Side-chain swaps in an antibody Fv directed at Acidilobus adenylate cyclase

The target is adenylate cyclase from Acidilobus, possibly a single domain of it: MDHVEVEVKLRVPCSQLELIANRAIQAGGKVEGPLEEIDVYYQHPCRDLKVSDEALRVRYVNGSPRSITYKGPREAGQFKARREVIVDVGSDPDVLLRQLGFEPAIRVSKARTYIRLGNVELTLDNVEGLGCFVEVESLRGKDEDVSAAIKALDIRGEVVNRTYAELVAELSSGSVRST

The starting Fv, numbered sequentially along each chain, is: VH: QVQLVQSGAEVKKPGSSVKVSCKASGGTIGNDKIGWVRQAPGQGLEWVGSVLPLLNAANYARKFQGRVTITADKSSNIAYMELTSLRFEDTAVYYCARIPTGSFGSPTSRPSLEMDVWGQGTTVTVSS VL: QSALTQPPSASGSPGQSVTISCTGTYNSIGGFNSVSWYQQHAGKVPKLMIFETSKRPSGVPDRFSGSKSGNTASLTVSGLQAEDEADYYCSSYLFFKRQLVFGGGTKLTVL

All structures and binding effects described here are computed estimates that no experiment has tested.

In the first trial, incorporating heavy-chain p.Gly102Ser in CDR-H3 is predicted to boost affinity. Neither residue makes steady contact with the target, but the surrounding loop shifts. Heavy-chain Phe104 and Gly105 engage target Asn62, and heavy-chain Pro107 forms a backbone hydrogen bond with target Gly33, while heavy-chain Pro111 leaves target Leu35. Serine is less flexible than glycine and may help the loop settle. This variant becomes the current lead.

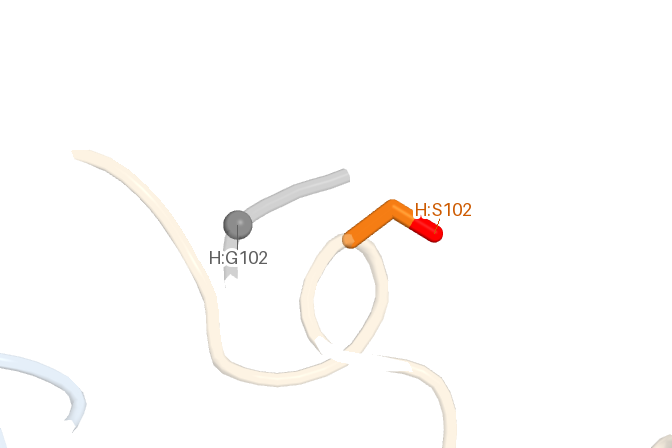
Heavy-chain p.Gly102Ser, with no target residue near enough to draw; close-ups show the old side chain in gray, the new one in orange and target residues in blue. Only one of the repeated predictions is pictured each time, with dashes for its possible hydrogen bonds; a bond that most other predictions lack is treated as absent in the text.

The light-chain p.Phe95Ile mutant, altered in CDR-L3, should bind less avidly than the current lead. Phenylalanine lies against target Pro34, Leu35, Ala111 and Arg112, whereas the isoleucine variant cannot be placed reliably on the target. With the loops as they stand, the smaller side chain may cover this patch less well. Phenylalanine stays.

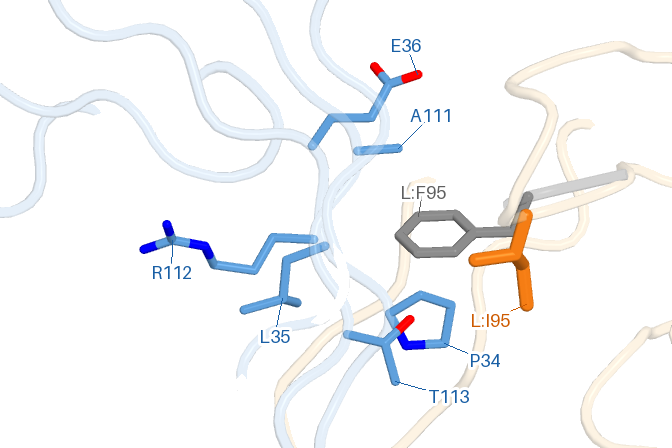
Light-chain p.Phe95Ile with target Pro34, Leu35, Glu36, Ala111, Arg112 and Thr113.

The heavy-chain p.Gly105Gln variant shows essentially unchanged predicted binding. The backbone hydrogen bond from this CDR-H3 glycine to target Asn62 disappears, and glutamine finds no lasting partner. Hydrogen bonds from heavy-chain Pro107 to target Gly33 and light-chain Asn27 to target Glu18 also go, while heavy-chain Pro111 regains target Leu35. These bonds appear dispensable or readily offset, and the swap is not kept.

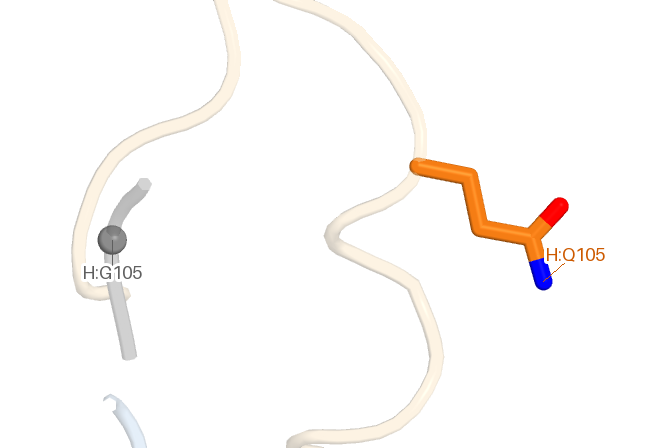
Heavy-chain p.Gly105Gln, with the old binder laid onto the new pose and no target residue near enough to draw.

The modeled interaction between the target and the heavy-chain p.Arg110Thr variant suffers severely. This CDR-H3 arginine only grazes target Pro34 and Thr113, yet threonine leaves no dependable model of the complex. Such light contact does not explain so large a loss, although the long, charged side chain might support the loop's shape. Arginine is retained.

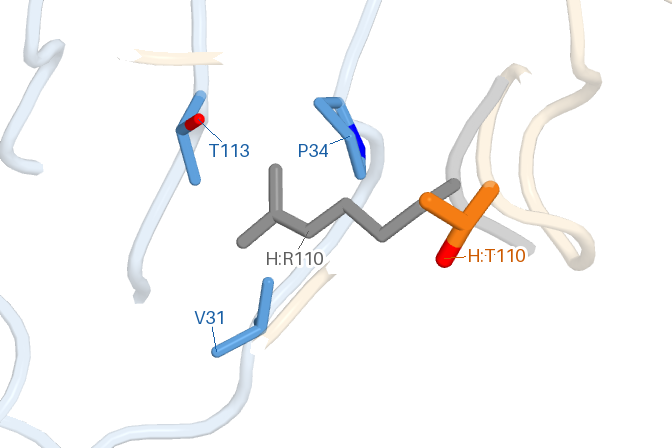
Heavy-chain p.Arg110Thr with target Val31, Pro34 and Thr113.

Against this target, the light-chain p.Asn27Arg variant is expected to be a far worse binder than the current lead. The CDR-L1 asparagine rests against Glu18 on a target helix and hydrogen-bonds to it. Arginine might seem a natural partner for glutamate, but no convincing binding arrangement emerges. It may be too long for a site where a compact amide already reaches, and the swap is dropped.

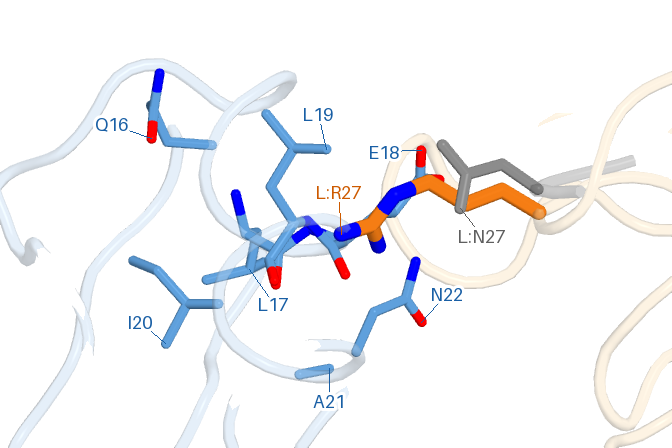
Light-chain p.Asn27Arg laid onto the earlier design's pose, with target residues Gln16 through Asn22.

Incorporating heavy-chain p.Pro111Leu in CDR-H3 is expected to raise affinity. Proline touches only target Pro34, whereas leucine forms a backbone hydrogen bond with that residue and packs against Leu35 and Glu36 on the adjoining target strand. Leucine supplies both a backbone NH, which proline lacks, and greater nonpolar reach, a likely basis for the gain. Heavy-chain Ser109 now bonds to target Asn62 through a backbone group, and light-chain Arg98 reaches target Glu128, while the contacts gained in the first trial lapse. The variant becomes the current lead.

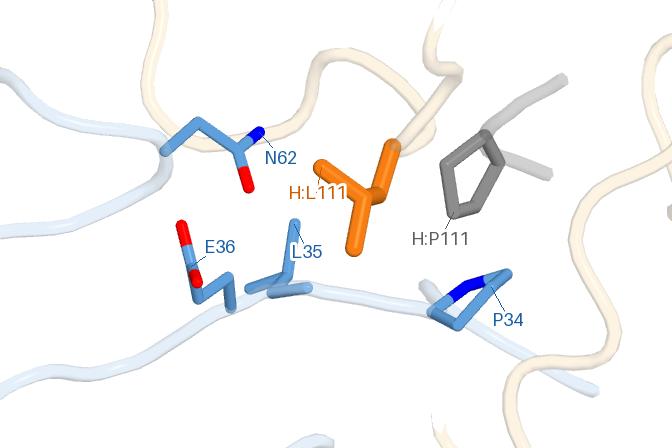
Heavy-chain p.Pro111Leu with target Pro34, Leu35, Glu36 and Asn62.

The heavy-chain p.Glu114Arg mutant should bind about as well as the current lead. Neither side chain at this CDR-H3 position contacts the target steadily, which may be why reversing the charge matters so little. Heavy-chain Leu111 loses its contact with target Leu35 at no evident cost. Glutamate remains.

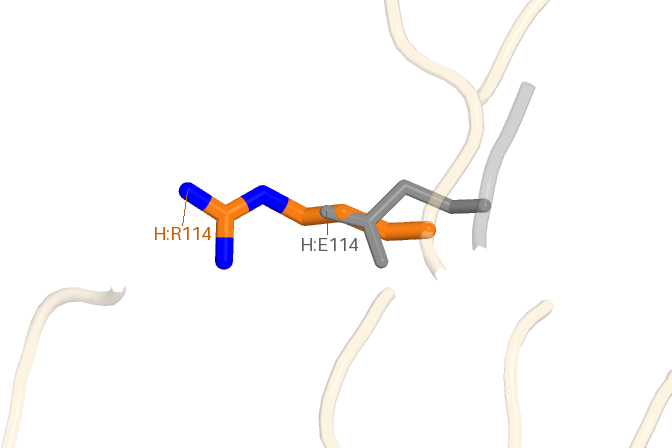
Heavy-chain p.Glu114Arg, with no target residue near enough to draw.

The variant combining heavy-chain p.Leu54Met and p.Pro107Glu shows reduced predicted binding. In CDR-H2, methionine keeps leucine's contact with target Tyr60 and extends to target Pro65 and Asp92. In CDR-H3, proline's packing against target Arg66 is lost, and glutamate forms no steady salt bridge in its place. The added flexibility of either residue could be costly, but their effects cannot be separated. Neither is carried forward.

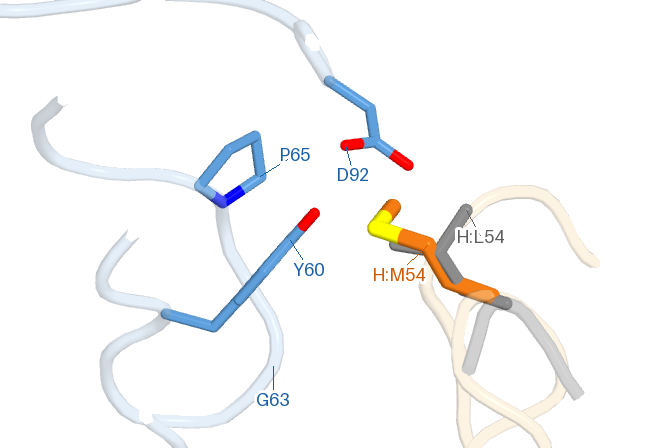
Heavy-chain p.Leu54Met with target Tyr60, Gly63, Pro65 and Asp92.

The predicted interaction between the target and the light-chain p.Arg98Tyr variant suffers greatly. The CDR-L3 arginine lies along target Ala111, Asn126 and Glu128, and with tyrosine the complex is no longer modeled with confidence. A flexible, positive side chain plausibly suits this polar, acidic patch better than a neutral ring, so arginine stays.

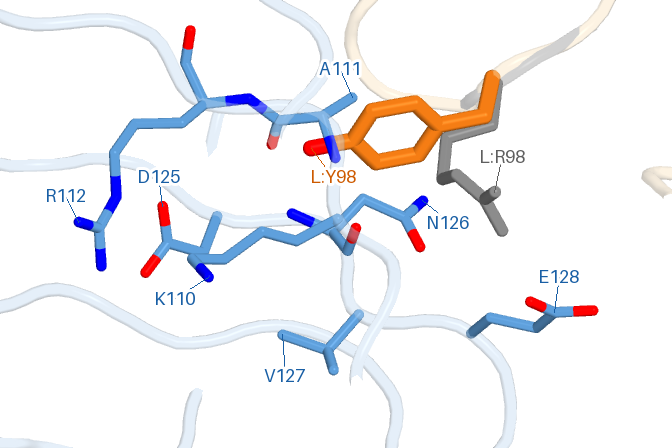
Light-chain p.Arg98Tyr laid onto the earlier design's pose, with target Lys110 through Arg112 and Asp125 through Glu128.

The heavy-chain p.Pro107Leu variant is predicted to be about as good a binder as the current lead. Proline's packing against target Arg66 gives way to glancing contacts with target Leu35, Val61 and Arg66. Elsewhere, heavy-chain Thr101 meets target Gly63, heavy-chain Leu111 meets target Asn62, and light-chain Tyr26 meets target Asn22. Proline therefore seems inessential here, but the extra contacts bring no net gain and the swap is set aside.

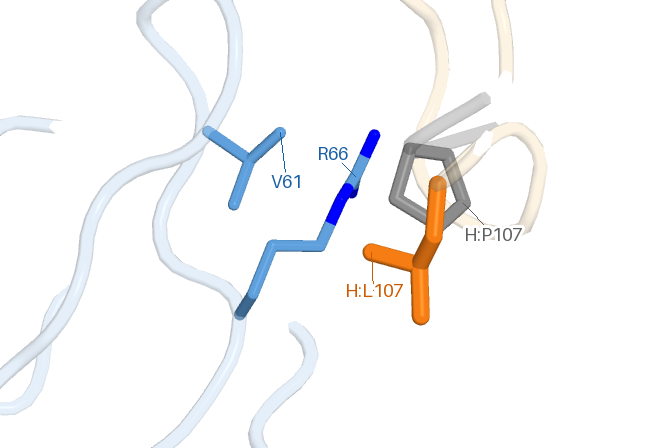
Heavy-chain p.Pro107Leu with target Val61 and Arg66.

Incorporating light-chain p.Phe32Leu and p.Phe95Leu together is predicted to reduce affinity. The partners do not change: position 32 in CDR-L1 still touches target Val31, and position 95 still touches target Pro34, by now its only steady partner. Leucines may bury less surface than the rings do, but the contacts do not reveal which swap is responsible. Both are discarded.

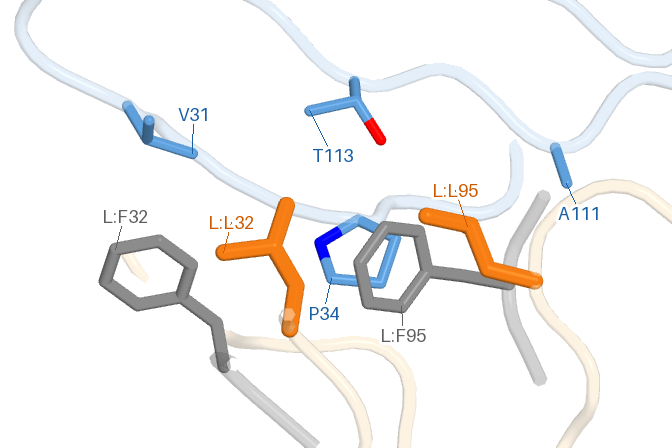
Light-chain p.Phe32Leu and p.Phe95Leu with target Val31, Pro34, Ala111 and Thr113.

The mutant carrying heavy-chain p.Arg110Gln and light-chain p.Phe96Gln should bind far less avidly than the current lead. Before the swaps, the arginine packs against target Pro34, while the CDR-L3 phenylalanine nestles among target Leu17, Glu18, Ala21 and Leu124, with a backbone hydrogen bond to target Asn126. Afterward, no reliable placement is found. Glutamine is probably a poor match for that largely nonpolar pocket, but replacing heavy-chain Arg110 has already proved damaging alone, so either swap could account for the loss. Neither is kept.

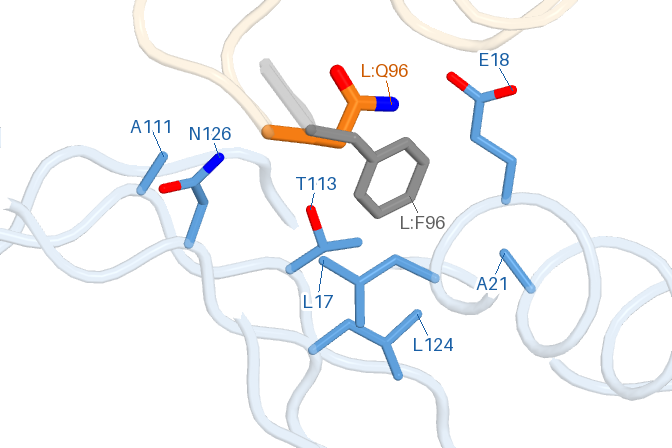
Light-chain p.Phe96Gln laid onto the earlier design's pose, with target Leu17, Glu18, Ala21, Ala111, Thr113, Leu124 and Asn126.

The heavy-chain p.Leu111Val variant shows sharply reduced binding in the model. Valine preserves the backbone hydrogen bond with target Pro34 but packs only against that residue, losing target Leu35 and Glu36. Light-chain Arg98 also parts from target Glu128. The hydrogen bond alone thus appears insufficient, and leucine's reach, which both valine and proline lack, is probably what this site rewards. Leucine is retained.

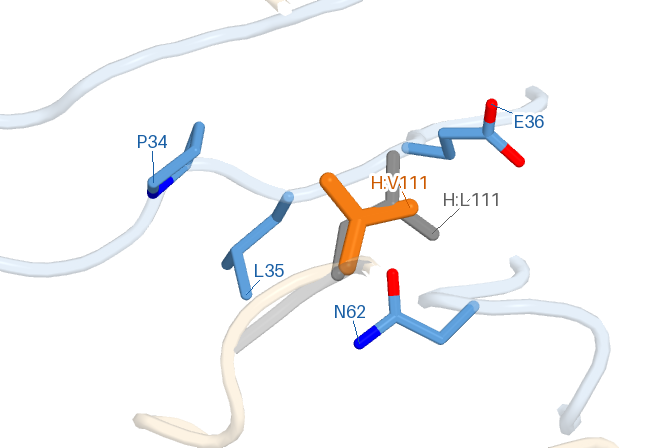
Heavy-chain p.Leu111Val with target Pro34, Leu35, Glu36 and Asn62.

The computed interaction between the target and the light-chain p.Arg98Trp variant suffers heavily. Tryptophan keeps all of arginine's partners, adds target Ser109 and Lys110, and hydrogen-bonds to the backbone of target Asn126, while heavy-chain Leu111 loses target Leu35. The broader contact would not suggest a loss. Taken with the tyrosine result, it implies that arginine's charge or flexibility near target Glu128 matters more than aromatic surface. The current lead stands.

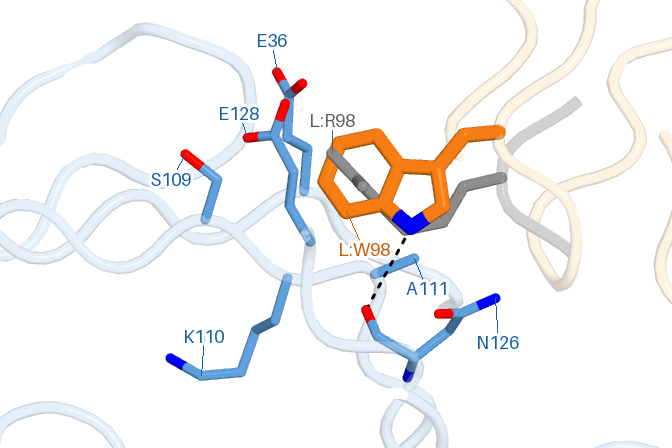
Light-chain p.Arg98Trp with target Glu36, Ser109, Lys110, Ala111, Asn126 and Glu128.

The variant pairing heavy-chain p.Phe104Pro with light-chain p.Phe95Ile is expected to be a better binder than the current lead. Heavy-chain Phe104 has no steady contact, whereas proline packs against target Pro65 and Gly90. Light-chain Ile95 keeps target Pro34 and adds target Ala111. Heavy-chain Ser102 and the backbone of heavy-chain Ser106 now hydrogen-bond to target Arg66, and heavy-chain Thr108 meets target Leu35, suggesting that proline organizes CDR-H3. The isoleucine swap was unfavorable alone, but in a lead that lacked heavy-chain Leu111, so the gain cannot be assigned to either swap. Both are carried forward.

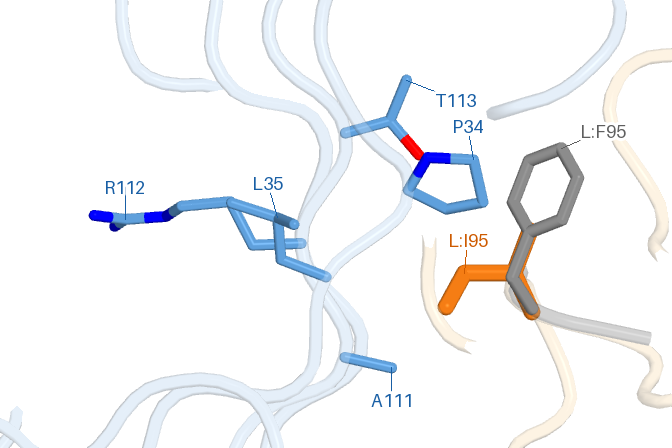
Light-chain p.Phe95Ile with target Pro34, Leu35, Ala111, Arg112 and Thr113.

This is the best design overall, carrying heavy-chain p.Gly102Ser, p.Phe104Pro and p.Pro111Leu and light-chain p.Phe95Ile. Its interface is modeled with confidence, and it is predicted to bind far better than the starting Fv: VH: QVQLVQSGAEVKKPGSSVKVSCKASGGTIGNDKIGWVRQAPGQGLEWVGSVLPLLNAANYARKFQGRVTITADKSSNIAYMELTSLRFEDTAVYYCARIPTSSPGSPTSRLSLEMDVWGQGTTVTVSS VL: QSALTQPPSASGSPGQSVTISCTGTYNSIGGFNSVSWYQQHAGKVPKLMIFETSKRPSGVPDRFSGSKSGNTASLTVSGLQAEDEADYYCSSYLIFKRQLVFGGGTKLTVL

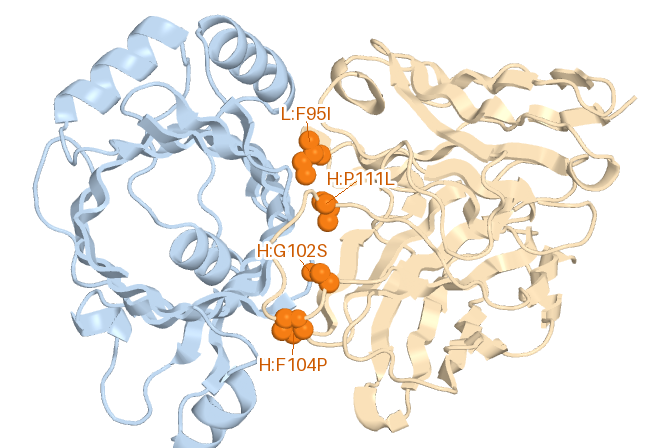
The whole final complex, with the target in pale blue, the binder in pale orange and side chains that differ from the start as orange spheres.

For this target, the predictions favor a CDR-H3 that follows the surface from Gly33 to Glu36, with heavy-chain Arg110 beside target Pro34 and heavy-chain Leu111 providing a backbone hydrogen bond and nonpolar reach. They also favor serine at heavy-chain 102 and, at least alongside light-chain Ile95, proline at heavy-chain 104, which bring the loop against target Ser64 to Arg66. The heavy-chain Lys33 salt bridge to target Glu36 and the packing of heavy-chain Leu54 and Leu55 around target Tyr60 are present in both the starting and final designs, although their individual worth is untested.

On the light chain, the predictions favor compact, polar Asn27 at target Glu18 and flexible, positive Arg98 near target Glu128. Phe32 against target Val31 and Phe96 in the pocket by target Leu17 and Leu124 also appear worth keeping, though each was replaced only in a pair. Light-chain 95 suits a nonpolar residue over target Pro34, with the best choice apparently depending on the rest of the binder. Heavy-chain 105, 107 and 114 tolerate the single swaps tried, without benefit. The changes to avoid are short side chains at heavy-chain 110 or 111, arginine at light-chain 27, and aromatic rings at light-chain 98, even when they touch more of the target.